Nanobody recognition of the Eclunavirus tape measure chaperone

Target sequence: MAKMKLTIKKRPNFNLKLELQMPDTDDLAVVNLTVEHRKAKELGALFNAPPEERLDDVTFFKEFVKGWDLEEEFNDENIREVIEWFPNIMVTFTYEYMKALTGQRVKN

Starting nanobody sequence: QVQLQESGGGLVQPGGSLRLSCAASGFTISVFWGRWYRQAPGEEREFVAFIDPIDGETNYADSVKGRFTISRDNGKNTLYLQMNSLKPEDTAVYFCVADLSRYFRSWGQGTQVTVSS

Structure prediction before any mutation:
């Protein structure tokens, strides 16, 4: 494993693989997200926002996710469709994202 | 299956100490906002302690500040509450909580702490 010099400049976006359970099969549905590396204080503010300051699901998702490998175009309408079809995606995404940011990510 | 299991409760004299443990299975507890709540008979659950998974900052209810310490051990996938200088008013069922924003919150089943002469 190579080492790199630490920098305080913005880190590049990275890939986050999600595997979603499906109701009609034992197979997992896979989506690869392009996600932004966020600072600790930014994460705390978004994840722990009080109810009156909470973003809607699409807006919250887009605070971190900048693209995906689905056939459908990455836009608000399609993001809403994905969330409505796969209600577990938000918990799966937030869990995997936090593992990546806290250094608990299991290498693929 | 996500589960939280508390342990370490019991009967203790005033001024004594206990350490509560909350073992997580089915998920990595260190990425969650960790909390302890307690509930005395006939009362609503009240906040006790909080630990942030990102920067490790902690917060406590005024009634326990300086006496209780929340912590975690990532290697054991466990959240802790160290309780010192216990008072009869601390008698309650203690619950650990793992939060992941508004999308997920899991509660343990609770462990009884009784502070009595």
């Amino acid at each position: 494993m190579a080492k790199m010099k630490l920098t305080i400049k913005k880190r590049p976006n990275f890939n986050l693989k999600l595997e979603l359970q499906m109701p009609d099969t034992d197979d997992l549905a896979v989506v690869n997200l392009t996600v932004e590396h966020r600072k600790a204080k930014e994460l705390g503010a978004l994840f722990n926002a009080p109810p009156e300051e909470r973003l809607d699901d699409v807006t919250f998702f887009k605070e971190f996710v900048k693209g995906w490998d689905l056939e459908e175009e990455f836009n608000d309408e399609n993001i809403r469709e994905v969330i409505e079809w796969f209600p577990n995606i938000m918990v799966t995404f937030t869990y995997e994202y936090m593992k990546a940011l806290t250094g608990q990510r299991v290498k693929n | 299956q996500v589960q939280l299991q508390e342990s370490g409760g019991g009967l203790v004299q005033p001024g004594g100490s206990l350490r509560l443990s909350c073992a997580a299975s089915g998920f990595t507890i260190s990425v969650f906002w960790g909390r302890w709540y307690r509930q005395a008979p006939g009362e609503e659950r009240e906040f006790v302690a909080f630990i942030d998974p990102i920067d490790g900052e902690t917060n406590y209810a005024d009634s326990v500040k300086g006496r209780f310490t929340i912590s975690r051990d990532n290697g054991k996938n466990t959240l802790y509450l160290q309780m010192n200088s216990l008072k009869p008013e601390d008698t309650a069922v203690y619950f650990c909580v793992a939060d992941l924003s508004r999308y997920f919150r899991s509660w343990g089943q609770g462990t009884q702490v009784t502070v009595s002469s």

The site on this chaperone is largely helical. Its nonpolar surface includes L43, F47, F60, M90, V91, Y95 and M98, and around these lie polar and charged residues such as H37, K41, N48, R54, D57 and Q104. The starting nanobody meets the site with all three of its binding loops, CDR1, CDR2 and CDR3. Both chains are numbered sequentially, without an antibody numbering scheme.

The structures and binding effects described here may be plausible, but all are computed and none is measured. Each mutant is made from, and compared with, the best design so far, called the parent sequence. Mutations are always in the nanobody, and the residues they contact belong to the target.

Mutant 1. Y103→L and S101→T alter CDR3, F27→L alters CDR1, and I54→F alters CDR2. In the parent, Y103 hydrogen-bonds to target D57 and lies against F60, M90 and V91, while S101 bonds to the backbone of target F47. F27 rests on target Y95, and I54 on A40, L43 and M98. Predicted affinity falls steeply, and the model cannot place the mutant reliably. Leucine cannot supply the bond to D57, which may contribute, but all three loops have changed at once.

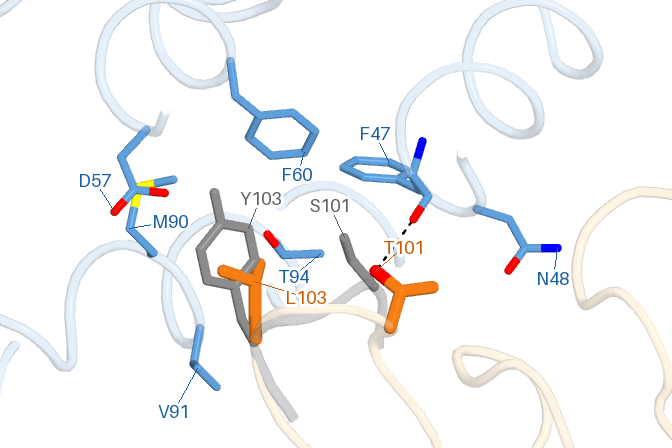
Y103→L and S101→T near target F47, D57, F60 and M90, with old side chains gray, new ones orange and target residues blue. Dashes in these pictures mark polar contacts in a single prediction; the text goes by what most predictions agree on, which may be fewer bonds.

Mutant 2. The mutations are W33→E, S101→G, R102→Y and Y103→F. W33 of CDR1 covers target F47, N48 and M98, and S101 touches F47. R102 and Y103 both engage target D57, by a salt bridge and a hydrogen bond respectively. The result is a predicted loss. E33 bonds to target N48 but gives up the nonpolar contacts, and G101 only grazes F47. Y102 keeps its hold on target R54 and the L55 backbone, yet neither it nor F103 bonds to D57. Lost packing and the abandoned aspartate are both plausible costs.

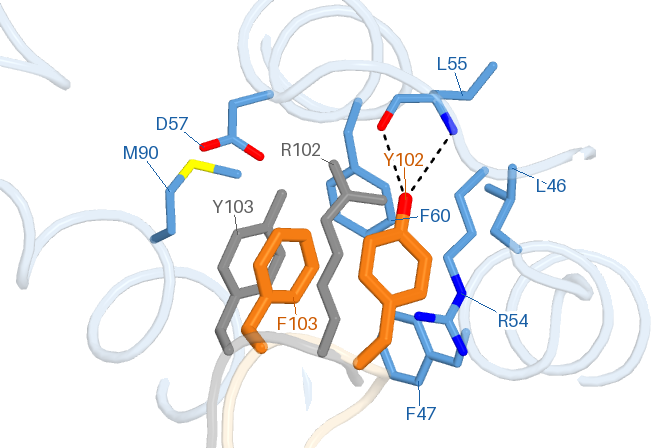
R102→Y and Y103→F beside target R54, L55, D57 and F60.

Mutant 3. R102→K and Y103→V replace the same two partners of target D57. They come with F50→E and D52→Y in CDR2, where F50 just brushes target N48 and D52 has no stable contact. By the model, this mutant is much less likely to bind, and its position on the target is uncertain. Lysine preserves the charge, but valine has neither the reach nor the hydroxyl of tyrosine. The CDR2 mutations may also do harm.

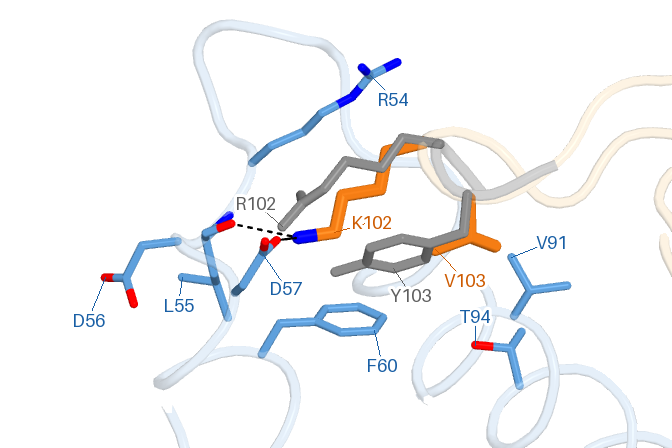
R102→K and Y103→V with target R54, D57, F60 and V91.

Mutant 4. F27→D and F32→R put charges in place of two CDR1 rings that rest on target Y95, while Y103→V shortens the residue spanning D57 and F60. Predicted affinity is far lower, and no dependable complex emerges. Charged groups pay to shed water, so they probably make poor substitutes against an aromatic ring, though their effect cannot be separated from that of V103.

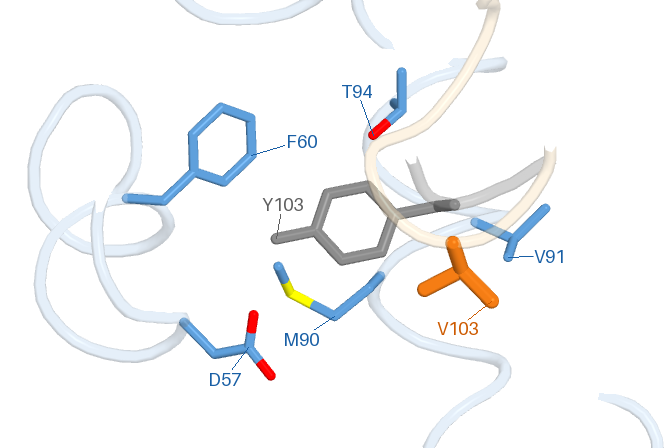
Y103→V among target D57, F60, M90 and V91.

Mutant 5. This mutant combines W33→Y, I54→L, D99→S and R102→W. W33 lies over target F47, N48 and M98, I54 meets A40, L43 and M98, and D99 has no lasting partner. R102 pairs with target D57 but sits close to the like charge of R54. Predicted affinity rises, and the mutant becomes the parent sequence. Y33 adds contact with target G44, L54 reaches L101, and S99 lightly touches N48. W102 lies against target R54 and F60. Broader packing and relief of charge repulsion may outweigh the lost salt bridge and the hydrogen bonds that nanobody T28 no longer makes to Y95. No single mutation can be credited.

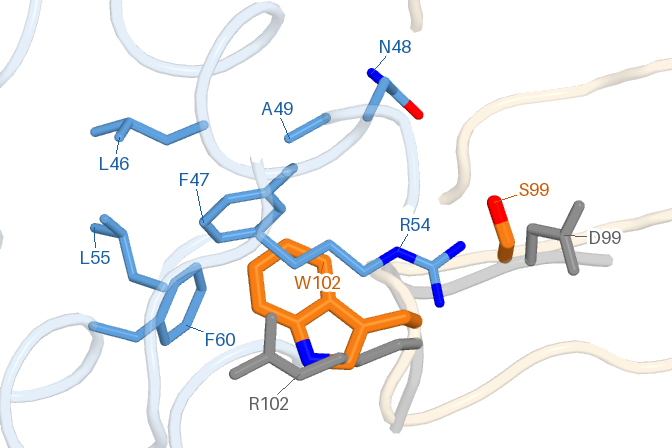
R102→W and D99→S near target F47, N48, R54 and F60.

Mutant 6. T28→L changes a CDR1 residue that now only skims target Y95 and Q104, and L54→Y changes the leucine lying against A40, L43, M98 and L101. The pair brings a predicted gain and is carried forward. The L28 backbone hydrogen-bonds to target Y95, and nearby nanobody S30 gains a bond to Q104. Y54 keeps the contacts with target A40, L43 and L101 and adds hydrogen bonds to H37 and the R38 backbone. Tyrosine appears to suit a nonpolar patch with a polar rim, although the benefit may come from either loop.

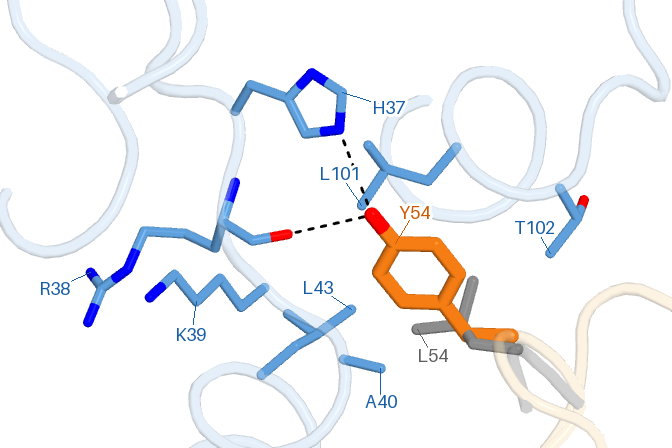
L54→Y beside target H37, R38, A40, L43 and L101.

Mutant 7. The mutations are V31→Y, R35→S, F50→R and D55→Y. V31 nestles among target Y95, M98, K99 and Q104. R35 bonds to target N48, which F50 brushes, and D55 forms a salt bridge with K41. A large predicted loss follows. Y31 touches target T102 and Q104 but no longer the helix at Y95, and the other new residues find no stable partners. The bonds made by nanobody L28 and S30 also disappear, suggesting that the larger ring displaces CDR1 while polar contacts are stripped away elsewhere.

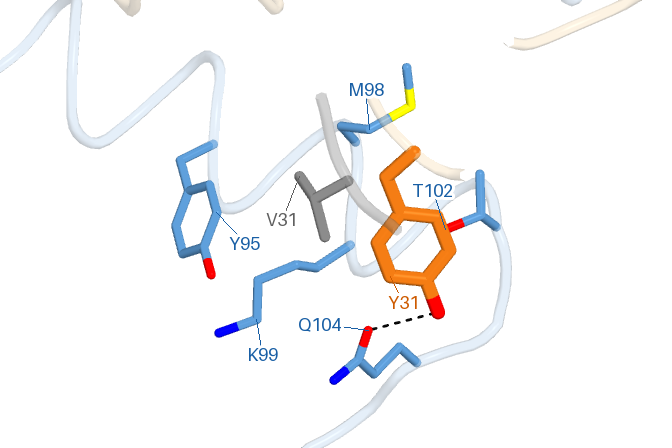
V31→Y with target Y95, M98, K99, T102 and Q104.

Mutant 8. F27→Y adds a hydroxyl to a ring on target Y95, Y33→R replaces the ring covering G44, F47, N48 and M98, and D52→S alters a marginal contact with A40. Predicted affinity drops sharply. Y27 still rests on target Y95 and S52 has no partner, while R33 retains only N48. Nanobody R35 loses its bond to that same asparagine. Arginine probably covers the nonpolar surface poorly, and it brings a second positive charge close to R35.

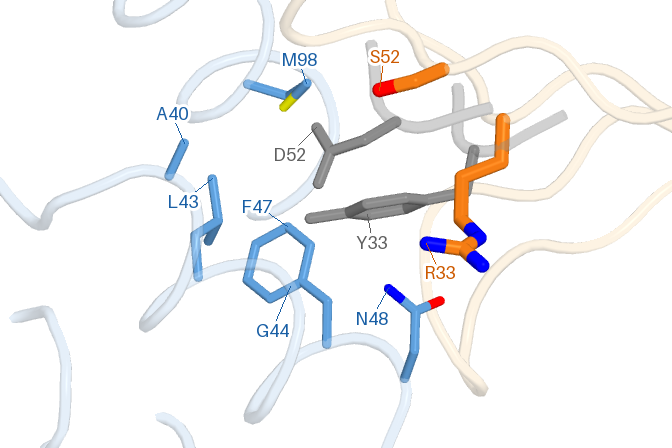
Y33→R and D52→S near target A40, G44, F47, N48 and M98.

Mutant 9. Y33→R, at the contact around target F47, is now paired with D55→A and Y103→F, which alter the partners of target K41 and D57. The model rates binding as far less likely. R33 again touches only target N48. Both A55 and the unchanged nanobody E57 are left without a salt bridge to K41. F103 stays against target F60 and M90 but cannot bond to D57. The repeated behavior of R33 supports a need for a ring there, although the lost polar bonds may matter too.

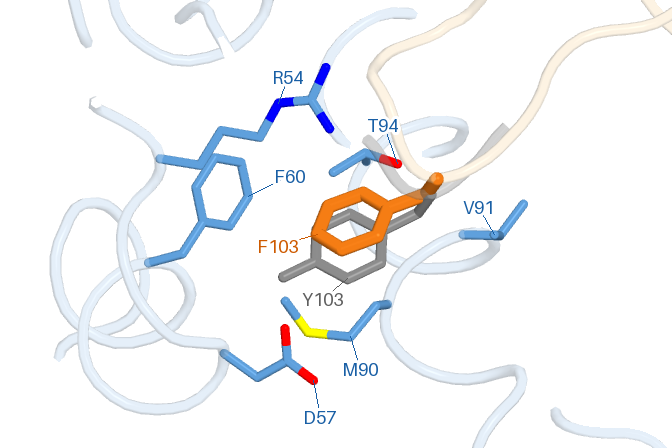
Y103→F among target D57, F60, M90 and T94.

Mutant 10. S101→G, W102→F and Y103→G remodel CDR3. In the parent, S101 touches target F47 and F60, W102 lies along P50, P51 and R54, and Y103 spans D57, F60, M90 and V91. Predicted affinity is lower. The glycines make only faint contact, but F102 moves onto target F60, M90, V91 and T94, largely the surface that Y103 vacates. This substitute ring may limit the damage, though it offers no hydrogen bond to D57.

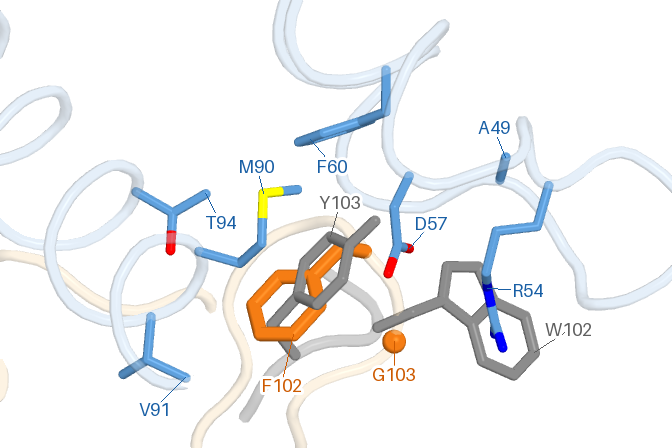
W102→F and Y103→G with target R54, D57, F60, M90 and V91.

Mutant 11. Y54→A and D55→Y change the CDR2 residues that engage target H37, L43 and K41. S99→R and Y103→R put arginines at a slight contact with target N48 and at the contact with D57 and F60. The predicted loss is severe, and the model finds no trustworthy binding arrangement. Arginine could in principle pair with D57, but it is a poor match for the adjoining nonpolar surface. Alanine also leaves little side chain at position 54.

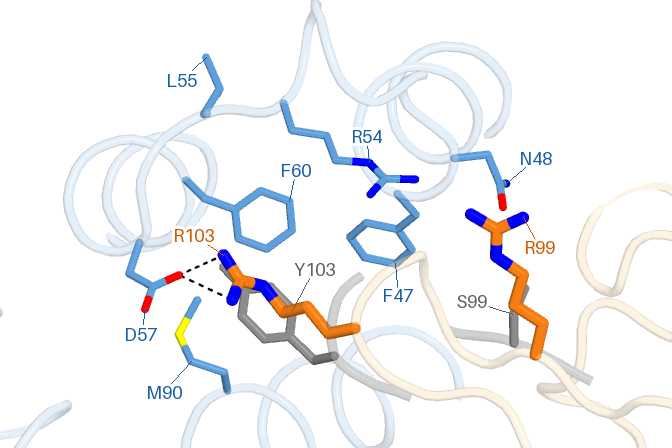
Y103→R and S99→R near target F47, N48, R54, D57 and F60.

Mutant 12. The mutations are L28→V, Y33→L and D52→N. L28 bonds through its backbone to target Y95, Y33 covers G44, F47, N48 and M98, and D52 grazes A40. Predicted affinity falls a long way. V28 keeps the backbone bond and adds contact with target Q104 and V106, but L33 and N52 merely brush N48. Nonpolar character alone seems insufficient at position 33, where a broad, flat ring may be what counts.

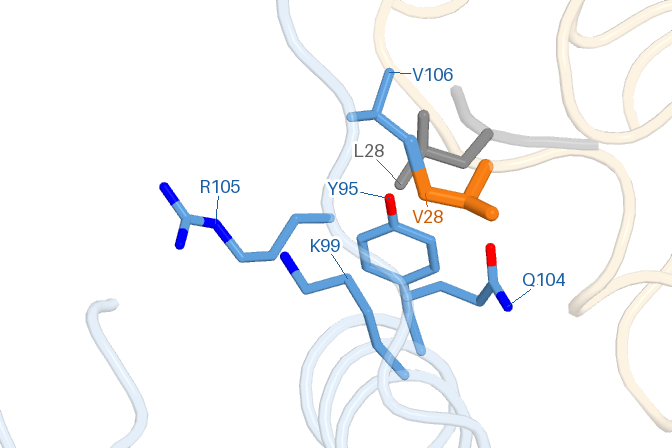
L28→V beside target Y95, K99, Q104 and V106.

Mutant 13. L28→I and F50→Y are conservative changes at contacts with target Y95 and N48. Y54→P replaces the ring that reaches from target H37 to L101. The mutant is much less likely to bind, by the model. I28 and Y50 behave like their predecessors, whereas P54 touches only target A40, and neighboring nanobody D55 loses its salt bridge to K41. Proline is the likeliest cause, since it both shrinks the contact and constrains the loop.

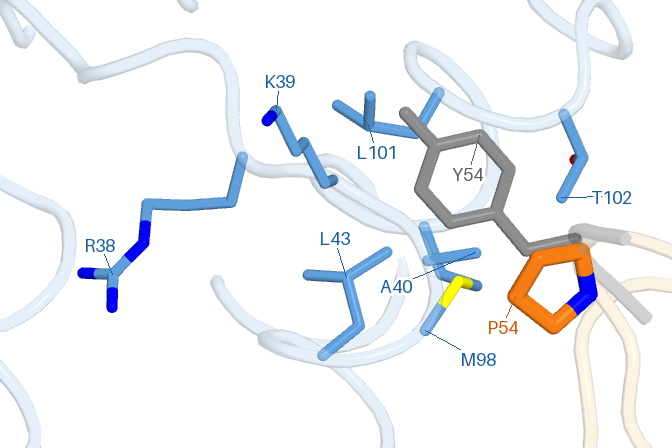
Y54→P with target R38, A40, L43 and L101.

Mutant 14. This mutant carries S30→G, Y54→V, W102→L and Y103→F. S30 bonds to target Q104, Y54 to H37 and R38, and Y103 to D57, while W102 lies along P50, P51 and R54. Predicted affinity is much lower. G30 bonds to target Q104 through its backbone. V54 and F103 keep nonpolar contacts but lose their hydrogen bonds, and L102 touches only target R54. Packing alone apparently does not replace what the tyrosines provide, and the smaller residue at 102 may add to the cost.

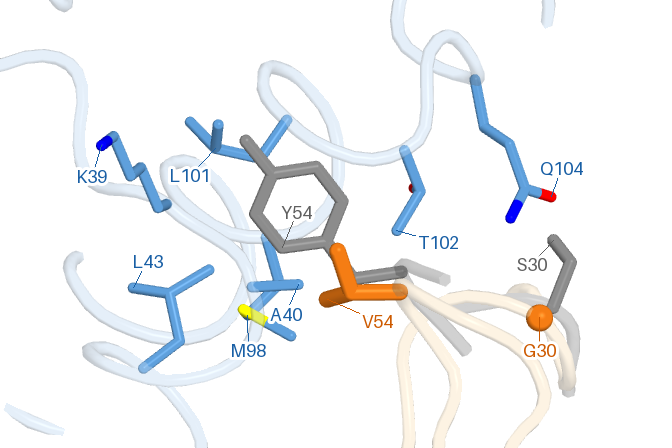
Y54→V and S30→G near target A40, L43, M98 and Q104.

Mutant 15. V31→I enlarges the residue between target Y95 and Q104. Y33→Q, F50→Q and Y103→K replace rings that respectively cover target F47, brush N48, and span D57 and F60. There is a large predicted loss, with no reliable structure for the complex. Flexible polar chains probably cannot stand in for the rings at 33 and 103, and the effect of isoleucine remains unknown.

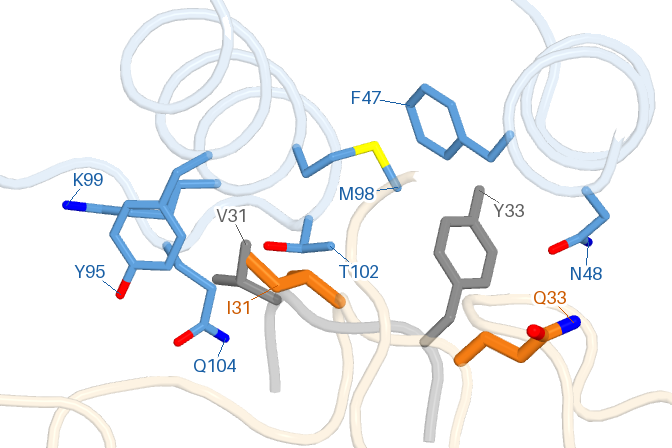
V31→I and Y33→Q with target F47, N48, Y95, M98 and Q104.

Mutant 16. The mutations are F27→Y, S30→G and S101→G. F27 rests on target Y95, S30 bonds to Q104, and S101 touches F47 and F60. Predicted affinity is higher, and this mutant becomes the parent sequence. Y27 stays on target Y95, now joined by nanobody F104, while G30 has only faint contacts. G101 forms a backbone-to-backbone hydrogen bond with target F47, perhaps because glycine lets the loop approach more closely. Each mutation has appeared before in a losing combination, which shows how companions can mask a tolerated or useful change.

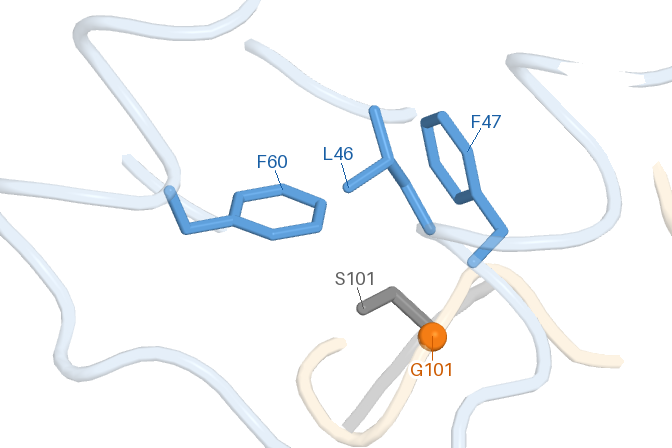
S101→G beside target L46, F47 and F60.

Mutant 17. F32→N and F104→P replace rings lying on target Y95, the latter also touching V91. E57→S alters a salt-bridge partner of target K41, and Y103→F removes the hydroxyl that bonds to target D57. Predicted affinity falls heavily, and the model cannot settle on a bound position. Weakening all three loops together is a likely explanation, and proline may also distort CDR3.

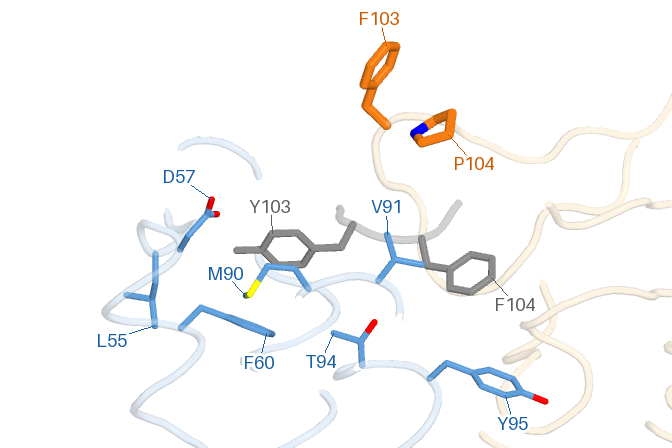
Y103→F and F104→P, with the mutant overlaid on the parent's pose, near target D57, F60, V91 and Y95.

The best design is mutant 16, which accumulates F27→Y, T28→L, S30→G, W33→Y, I54→Y, D99→S, S101→G and R102→W. Its predicted affinity is far higher than that of the starting nanobody, and its interface is modelled with confidence.

Final sequence: QVQLQESGGGLVQPGGSLRLSCAASGYLIGVFYGRWYRQAPGEEREFVAFIDPYDGETNYADSVKGRFTISRDNGKNTLYLQMNSLKPEDTAVYFCVASLGWYFRSWGQGTQVTVSS

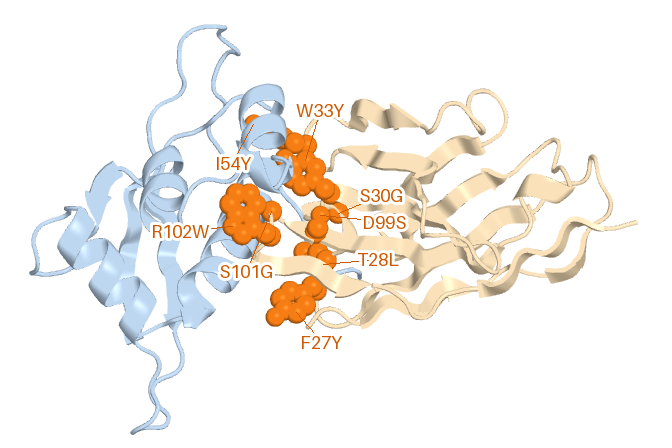
The final complex, with the target pale blue, the nanobody pale orange and side chains that differ from the start shown as orange spheres.

For this target, the predictions favor aromatic side chains that cover nonpolar surface and hydrogen-bond at its edge. Nanobody Y33 covers target F47 and M98 and bonds to the G44 backbone. Y54 lies on target L43 and L101 and bonds to H37, and Y103 lies on F60 and M90 and bonds to D57. Every mutant that replaces Y103 fares worse in the model, although always with other mutations present.

Around these tyrosines, the predictions favor rings at nanobody positions 27, 32 and 104 and a compact V31 against target Y95, with L100 between F47 and M98. Glycine at 101 suits the backbone contact with target F47, and tryptophan at 102 suits R54 and F60. Nanobody D55 and E57 complement target K41, and R35 bonds to N48. The changes to avoid, by these predictions, are nonaromatic residues at 33, small residues or proline at 54, loss of the ring or hydroxyl at 103, and removal of the acidic partners of target K41.